# Redesigning a nanobody against a helix-turn-helix regulator

The target is a helix-turn-helix transcriptional regulator from Hyphomicrobiales.

Target sequence: MGKFKTSRGPEKIANLSLRERECLLWVARGKSSWGIGVILGISENTVNFHIKNVMRKLEVTSRTVAAMKAVEFGIIEL

Starting nanobody, numbered sequentially along the chain: EVQLVESGGGLVQAGGSLRLSCAASGFTFSSATLYWYRQAPGKEREWVAAINSEGNTDYADSVKGRFTISRDNSKNTVYLQMNSLKPEDTAVYYCNVETETSSGRVGNYWGQGTQVTVSS

This is the structural model for those sequences.
Amino acid sequence: MGKFKTSRGPEKIANLSLRERECLLWVARGKSSWGIGVILGISENTVNFHIKNVMRKLEVTSRTVAAMKAVEFGIIEL
Amino acid sequence: EVQLVESGGGLVQAGGSLRLSCAASGFTFSSATLYWYRQAPGKEREWVAAINSEGNTDYADSVKGRFTISRDNSKNTVYLQMNSLKPEDTAVYYCNVETETSSGRVGNYWGQGTQVTVSS
Repeated sequence: MGKFKTSRGPEKIANLSLRERECLLWVARGKSSWGIGVILGISENTVNFHIKNVMRKLEVTSRTVAAMKAVEFGIIEL
Repeated sequence: EVQLVESGGGLVQAGGSLRLSCAASGFTFSSATLYWYRQAPGKEREWVAAINSEGNTDYADSVKGRFTISRDNSKNTVYLQMNSLKPEDTAVYYCNVETETSSGRVGNYWGQGTQVTVSS
């Protein structure tokens, strides 16, 4: 299984919506999509939708890598 | 004020098609994330489809391949094309939006719903 390239991410990282940033912050804090849904008052499916879109924007295939990139580049703060 | 008005529901035979519309106002439509949900009698409201401001979509497994969500930013309208309808698709269908408020939070707003009834 091939990996997606992430070298073009910084400009696309800056374009995360507020909800996308909120979901990604809780991913970085180790919460499941169900848990994030409870925290934010939205469905688990909506959380998954936001995380999928974040991974697309950051050109990664893992929510953990997405969260790590976002922290590394200052998009979210722990 | 945010307003969402669904239309296009009705009675249809199994195997048929319907197109739902949701006319929106009171927020910046082009930057919002739009959803369709449904609720059958005696059941919890169920997530059906989503479309974000960039046009990316996702669907519940039960409708994937049969339903298509789309948006027309020039008309401030989100659509749900429903093909190959089944009796289990019978529900009230709701339009839902997530949009940023002036306080920097995300607001969550619902329409009144439109009834879809699929007869066997």

Every structure here, and every gain, loss or tie, is a computational estimate rather than a measurement.

## Mutant 1: p.Thr57Ser + p.Glu98Lys

Q: The binder's Thr57, in CDR2, grazes target Phe49. Its Glu98, in CDR3, forms a salt bridge with target Arg19 and a hydrogen bond with target His50. What happens when they become serine and lysine?

A: By the score, the mutant is far inferior to the starting design, which remains the incumbent. No reliable pose emerges. Lysine would put a positive charge beside Arg19, a likely problem, although the two replacements are not tested separately.

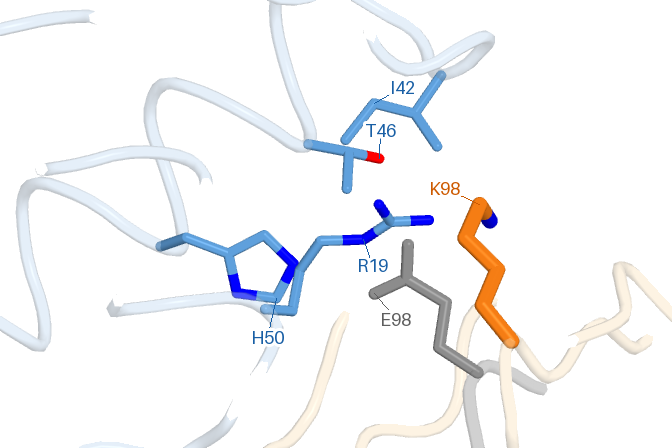
Binder p.Glu98Lys is overlaid on the earlier pose near target Arg19, Ile42, Thr46 and His50, with the old side chain gray, the new one orange and target residues blue. Dashes in these pictures mark polar contacts in a single prediction; the text counts only contacts that most of the models share.

## Mutant 2: p.Asp58Ser

Q: Asp58 in CDR2 rests against target Phe49 and pairs with the charge of target Lys52. Can serine do the job?

A: This mutant is far inferior by the score, and the model cannot place it with confidence. Serine is shorter and uncharged, so the lost salt bridge and reduced packing probably explain the drop.

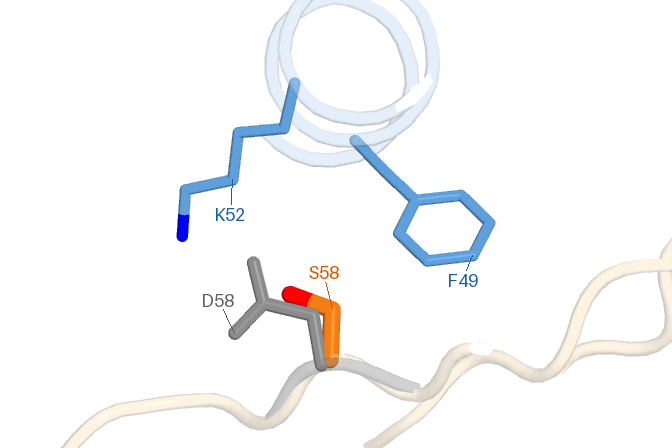
Binder p.Asp58Ser is overlaid on the earlier pose beside target Phe49 and Lys52.

## Mutant 3: p.Asn56Ile + p.Val106Ile

Q: Asn56 in CDR2 lies against target Arg56, while Val106 in CDR3 contacts target Leu18 and Arg19. How does isoleucine fare at both positions?

A: The pair is far inferior to the incumbent and yields no trustworthy pose. A branched hydrocarbon may suit the neighboring arginine less well than a polar amide does, but either replacement could contribute.

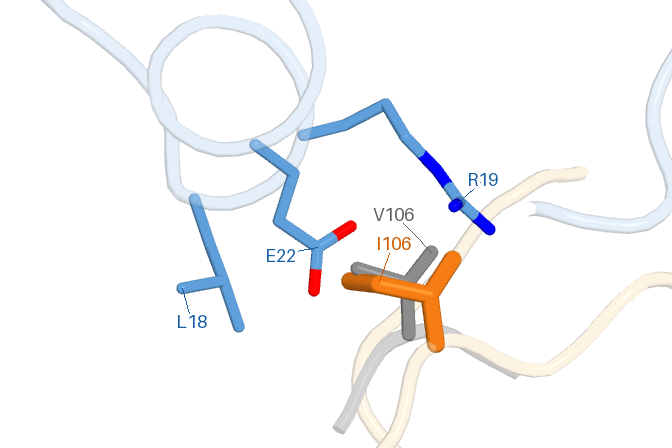
Binder p.Val106Ile is shown with target Leu18, Arg19 and Glu22.

## Mutant 4: p.Gly104Ser + p.Asn108Arg

Q: In CDR3, Gly104 brushes target Leu18 and Asn108 brushes target Ile42. What do larger residues do at these margins?

A: The score rates the result far inferior, and its placement is uncertain. Such faint original contacts do not explain the loss.

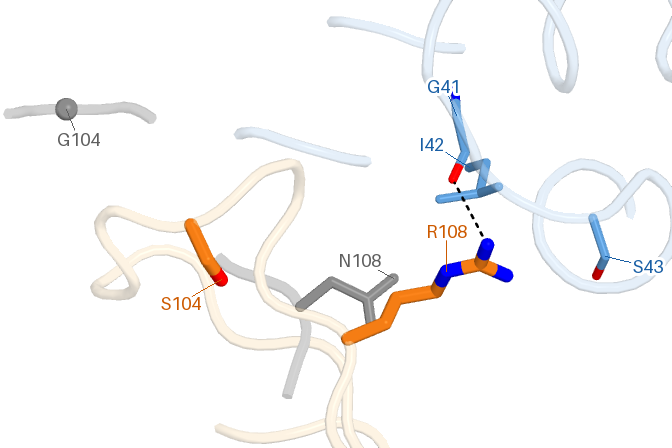
Binder p.Asn108Arg and p.Gly104Ser appear with target Gly41, Ile42 and Ser43.

## Mutant 5: p.Asn52Gln

Q: Asn52 in CDR2 sits against the ring of target Phe49. Does lengthening it by one methylene matter?

A: It does: the mutant is far inferior by the score, with no dependable pose. Glutamine retains the amide, so the likely issue is fit, with little room for extra length beside Phe49.

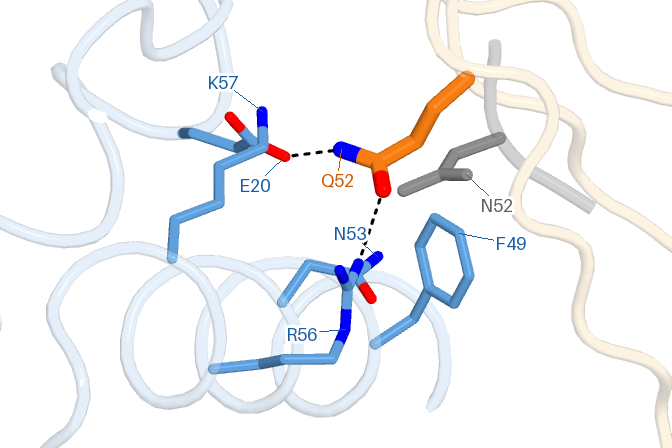
Binder p.Asn52Gln is shown among target Glu20, Phe49, Asn53, Arg56 and Lys57.

## Mutant 6: p.Glu98Asp + p.Val106Tyr

Q: Binder Glu98 links target Arg19 and His50, and binder Val106 lies on target Leu18 and Arg19. What follows from shortening the acid and swapping valine for an aromatic ring?

A: The incumbent stays, as this mutant is far inferior and has no settled pose. Aspartate may not reach both partners, tyrosine may crowd the helix bearing Leu18 and Arg19, or both.

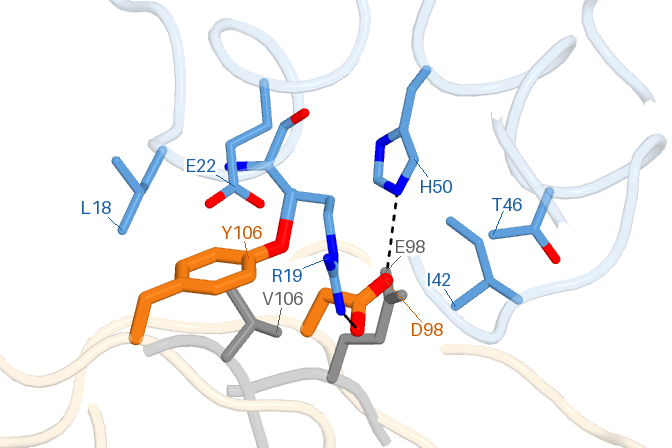
Binder p.Val106Tyr and p.Glu98Asp appear with target Leu18, Arg19, Glu22, Ile42, Thr46 and His50.

## Mutant 7: p.Ala50Gly + p.Val106Ile

Q: Ala50 in CDR2 presses its methyl group against target Phe49, and binder Val106 meets target Leu18 and Arg19. What if the first loses a carbon and the second gains one?

A: The mutant is inferior by the score and is set aside. Binder Gly50 hardly reaches Phe49, although binder Tyr35 and Trp47 now contact that ring. Ile106 keeps valine's partners, but binder Trp47 loses its hydrogen bond to target Thr46, and binder Glu100 no longer packs against Leu18.

The missing methyl may loosen the fit around Phe49. Since Ile106 is compatible with a pose here, suspicion in mutant 3 shifts toward p.Asn56Ile.

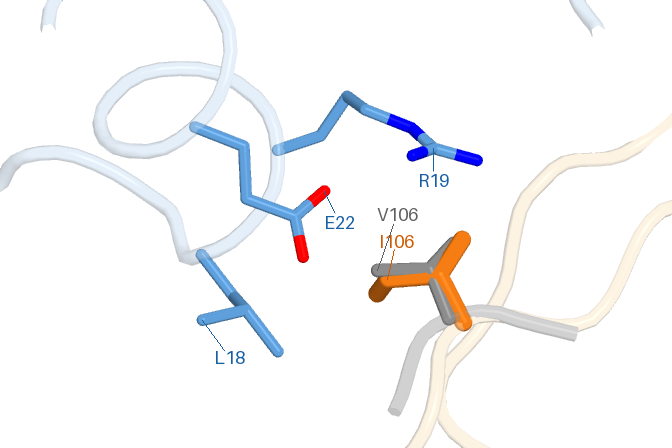
Binder p.Val106Ile is drawn beside target Leu18, Arg19 and Glu22.

## Mutant 8: p.Ile51Leu + p.Val106Phe

Q: Ile51 in CDR2 only skims target Phe49, whereas binder Val106 rests on target Leu18 and Arg19. How do leucine and phenylalanine compare?

A: Together they are far inferior by the score, leaving the pose unresolved. As in mutant 6, a ring at position 106 may be too bulky for valine's place, though it again comes with a second replacement.

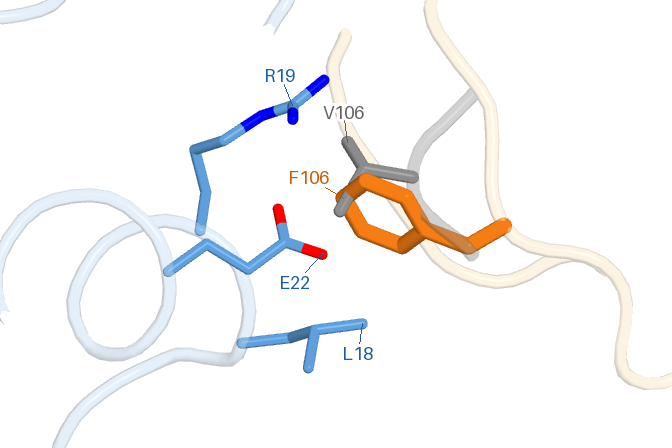
Binder p.Val106Phe is shown near target Leu18, Arg19 and Glu22.

## Mutant 9: p.Ile51Tyr

Q: What does tyrosine do in place of binder Ile51, with its marginal contact to target Phe49?

A: This mutant is superior by the score and becomes the incumbent. Tyr51 itself still only skims Phe49, but binder Asn56 gains a hydrogen bond to target Arg56. The benefit may therefore be indirect, through a small adjustment of CDR2.

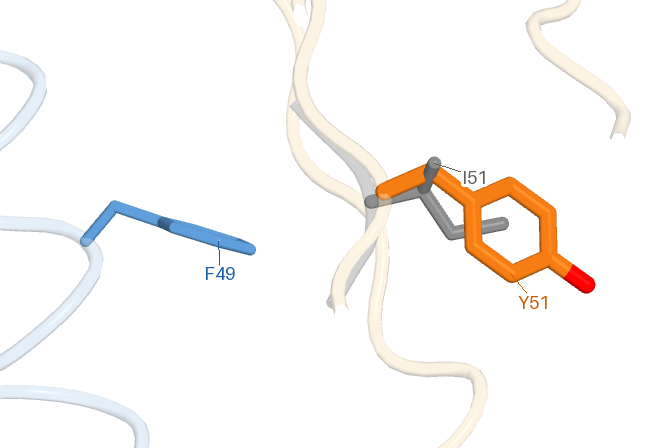
Binder p.Ile51Tyr is shown with target Phe49.

## Mutant 10: p.Asn56His + p.Val106Tyr

Q: Binder Asn56 now contacts target Asn53 and Arg56, hydrogen bonding to the latter. Binder Val106 still sits on target Leu18 and Arg19. Can both positions take rings?

A: The score finds this mutant far inferior to the Tyr51 incumbent, and no convincing pose forms. Histidine may not reproduce the amide's geometry, and tyrosine again adds bulk at 106. Their effects cannot be separated.

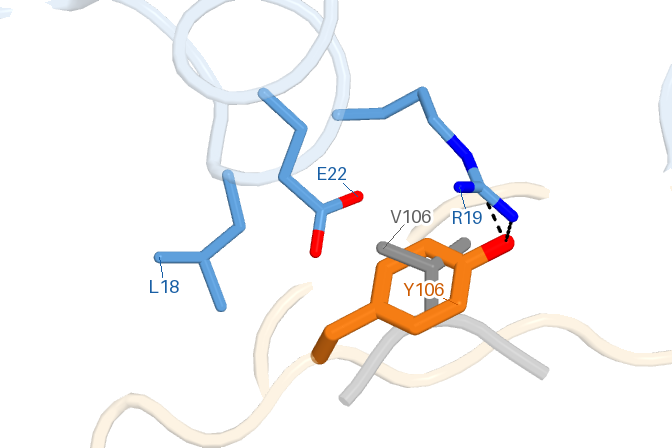
Binder p.Val106Tyr appears beside target Leu18, Arg19 and Glu22.

## Mutant 11: p.Tyr35Thr + p.Glu100Ile

Q: Tyr35 in CDR1 leans on target Thr46 and hydrogen bonds to target His50. Glu100 in CDR3 contacts target Leu18 and hydrogen bonds to its backbone. What do threonine and isoleucine make of these roles?

A: The outcome is far inferior by the score, without a credible pose. Threonine may be too short to reach Thr46, and the side chain of isoleucine cannot make the bond to the Leu18 backbone. Either loss could matter.

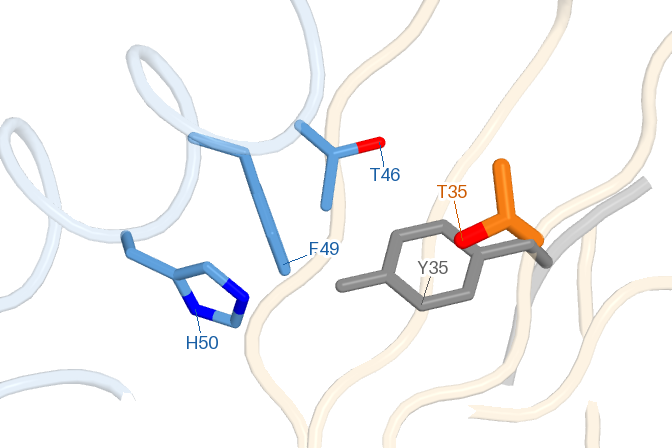
Binder p.Tyr35Thr is shown with target Thr46, Phe49 and His50.

## Mutant 12: p.Ala50Trp

Q: Binder Ala50 touches target Phe49 with just a methyl group. What about offering that ring an aromatic partner?

A: Tryptophan is far inferior by the score, and the model finds no firm placement. The indole probably cannot fit the available space. Taken with the glycine mutant, this suggests a site sized for alanine.

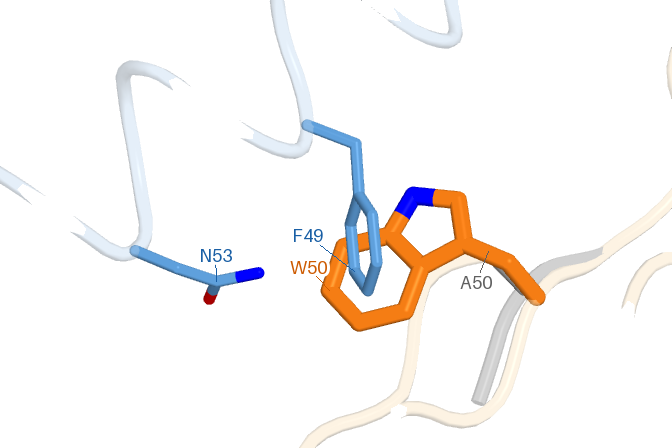
Binder p.Ala50Trp is overlaid on the earlier pose near target Phe49 and Asn53.

## Mutant 13: p.Tyr35Leu + p.Gly104His

Q: Binder Tyr35 packs against target Thr46 and hydrogen bonds to target His50, while binder Gly104 just reaches target Leu18. How do leucine and histidine fare?

A: The score rates the pair superior, and both replacements join Tyr51 in the new incumbent. Leu35 keeps the Thr46 contact but gives up the hydrogen bond, and His104 only brushes target Leu18 and Glu22. New packing appears between binder Thr33 and target His50, binder Tyr37 and target Ser43, and binder Glu98 and target Arg19.

Leucine may let the surfaces settle closer while still reaching Thr46, as threonine perhaps could not. Neither replacement can take sole credit, but the Tyr35 hydrogen bond appears dispensable.

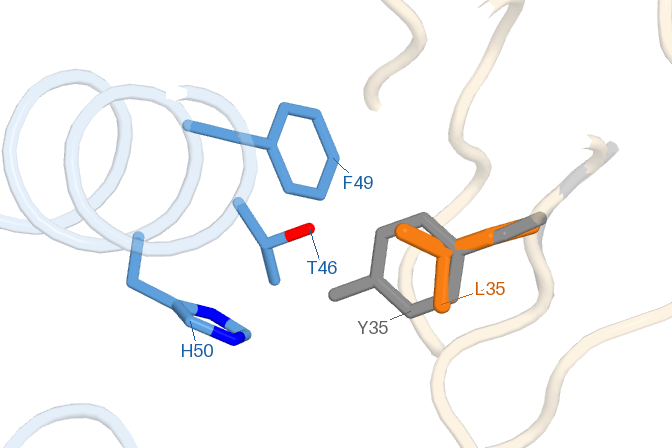
Binder p.Tyr35Leu is shown with target Thr46, Phe49 and His50.

## Mutant 14: p.Tyr51Ile + p.Ser103Arg

Q: Binder Tyr51 grazes target Phe49, and Ser103 in CDR3 grazes target Leu18. What comes of restoring isoleucine and introducing arginine?

A: This mutant is superior by the score and takes over as incumbent, keeping Leu35 and His104. Ile51 remains peripheral to Phe49, and Arg103 has no lasting target contact. Binder Thr33 gains packing against Phe49, while binder Asn56 loses it against target Asn53. Binder Glu54 also no longer sits close to the like charge of target Glu20.

Reduced repulsion may help, but neither new side chain explains the gain directly. Tyr51, helpful earlier, is not needed in this combination.

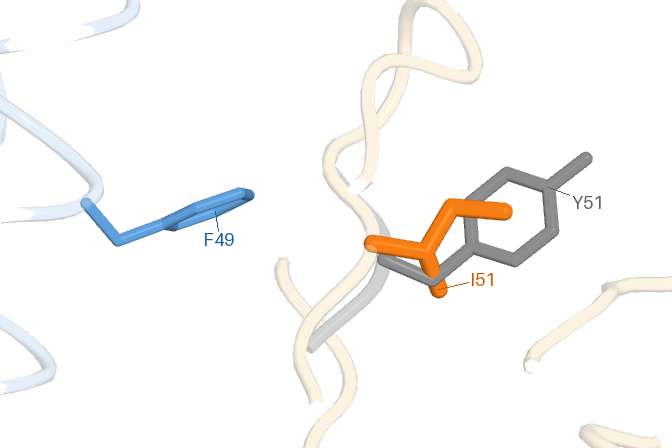
Binder p.Tyr51Ile is shown beside target Phe49.

## Mutant 15: p.Asn52Phe + p.Glu98Trp

Q: Binder Asn52 contacts target Phe49. Binder Glu98 packs and forms a salt bridge with target Arg19, and hydrogen bonds to target His50. Can aromatic side chains stand in?

A: By the score they are far inferior, and no pose is reliable. Phenylalanine likely overfills a site where even glutamine fares poorly, while tryptophan removes the charge facing Arg19. Either could be enough.

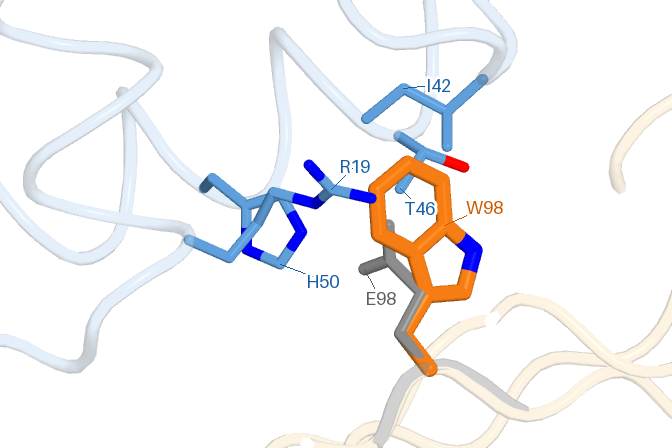
Binder p.Glu98Trp is overlaid on the earlier pose near target Arg19, Ile42, Thr46 and His50.

## Mutant 16: p.Val106Tyr + p.Asn108Arg

Q: Binder Val106 rests on target Leu18 and Arg19, and binder Asn108 lightly touches target Ile42. How do tyrosine and arginine fare in this background?

A: The mutant is far inferior to the incumbent, which stands. The pose shifts: Tyr106 lies against target loop residues Ile42 and Ser43 and makes a backbone-to-backbone hydrogen bond with target Gly41. Arg108 finds no stable partner.

Binder Asp58 gains packing against target Lys52, but binder Thr33, Leu35 and Tyr37 lose theirs against target His50, Thr46 and Ser43, respectively. Binder Glu54 again approaches target Glu20. A ring that cannot fit valine's place may be displacing the binder, though Arg108 could contribute.

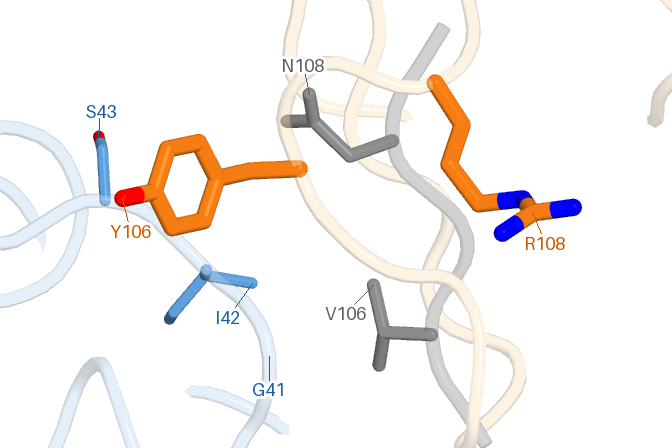
Binder p.Val106Tyr and p.Asn108Arg appear near target Gly41, Ile42 and Ser43, with the old binder overlaid on the new pose.

## The resulting design

Mutant 14 is the best overall. It is far superior to the start by the score and has a confidently predicted interface. Its net replacements are p.Tyr35Leu + p.Ser103Arg + p.Gly104His.

Final sequence: EVQLVESGGGLVQAGGSLRLSCAASGFTFSSATLLWYRQAPGKEREWVAAINSEGNTDYADSVKGRFTISRDNSKNTVYLQMNSLKPEDTAVYYCNVETETSRHRVGNYWGQGTQVTVSS

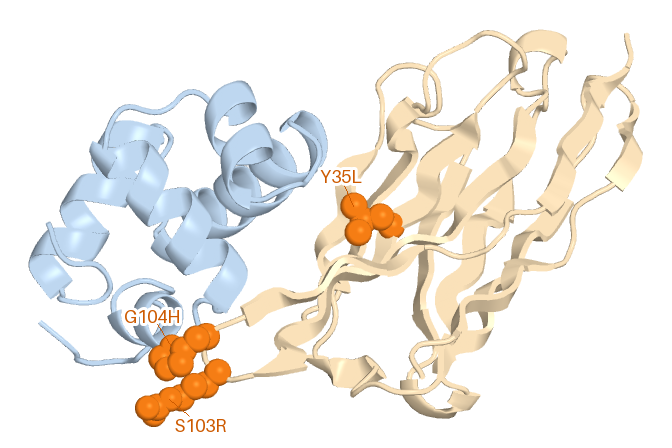
The final complex shows the target in pale blue and the binder in pale orange, with side chains that differ from the start as orange spheres.

## What this target wants

The predictions favor a close fit around target Phe49, supplied by binder Thr33, Ala50, Asn52 and Asp58. Small side chains suit this patch, where enlarging position 50 or 52 is enough to lose the pose. Nearby, binder Leu35 provides medium-sized hydrophobic packing against target Thr46. Framework Tyr37 and Trp47 hydrogen bond to that threonine and pack against target Ser43 and Asn45, respectively.

They also favor acids opposite the target's positive charges: binder Glu54 with Lys57, Asp58 with Lys52, and Glu98 with Arg19. The evidence is cleanest for Asp58, the only one replaced alone. Glu98 also bonds to target His50, while binder Glu100 bonds to the backbone of target Leu18 and a compact Val106 covers Leu18 and Arg19.

The changes to avoid are added bulk beside Phe49 at binder positions 50 and 52, and loss of the acid at 58. Replacing Asn56 or Glu98, or putting a ring at 106, also looks unfavorable, although these are tested only in pairs. The predicted gains come from mutants that alter position 35 or the peripheral positions 51, 103 and 104 while keeping the salt bridges intact.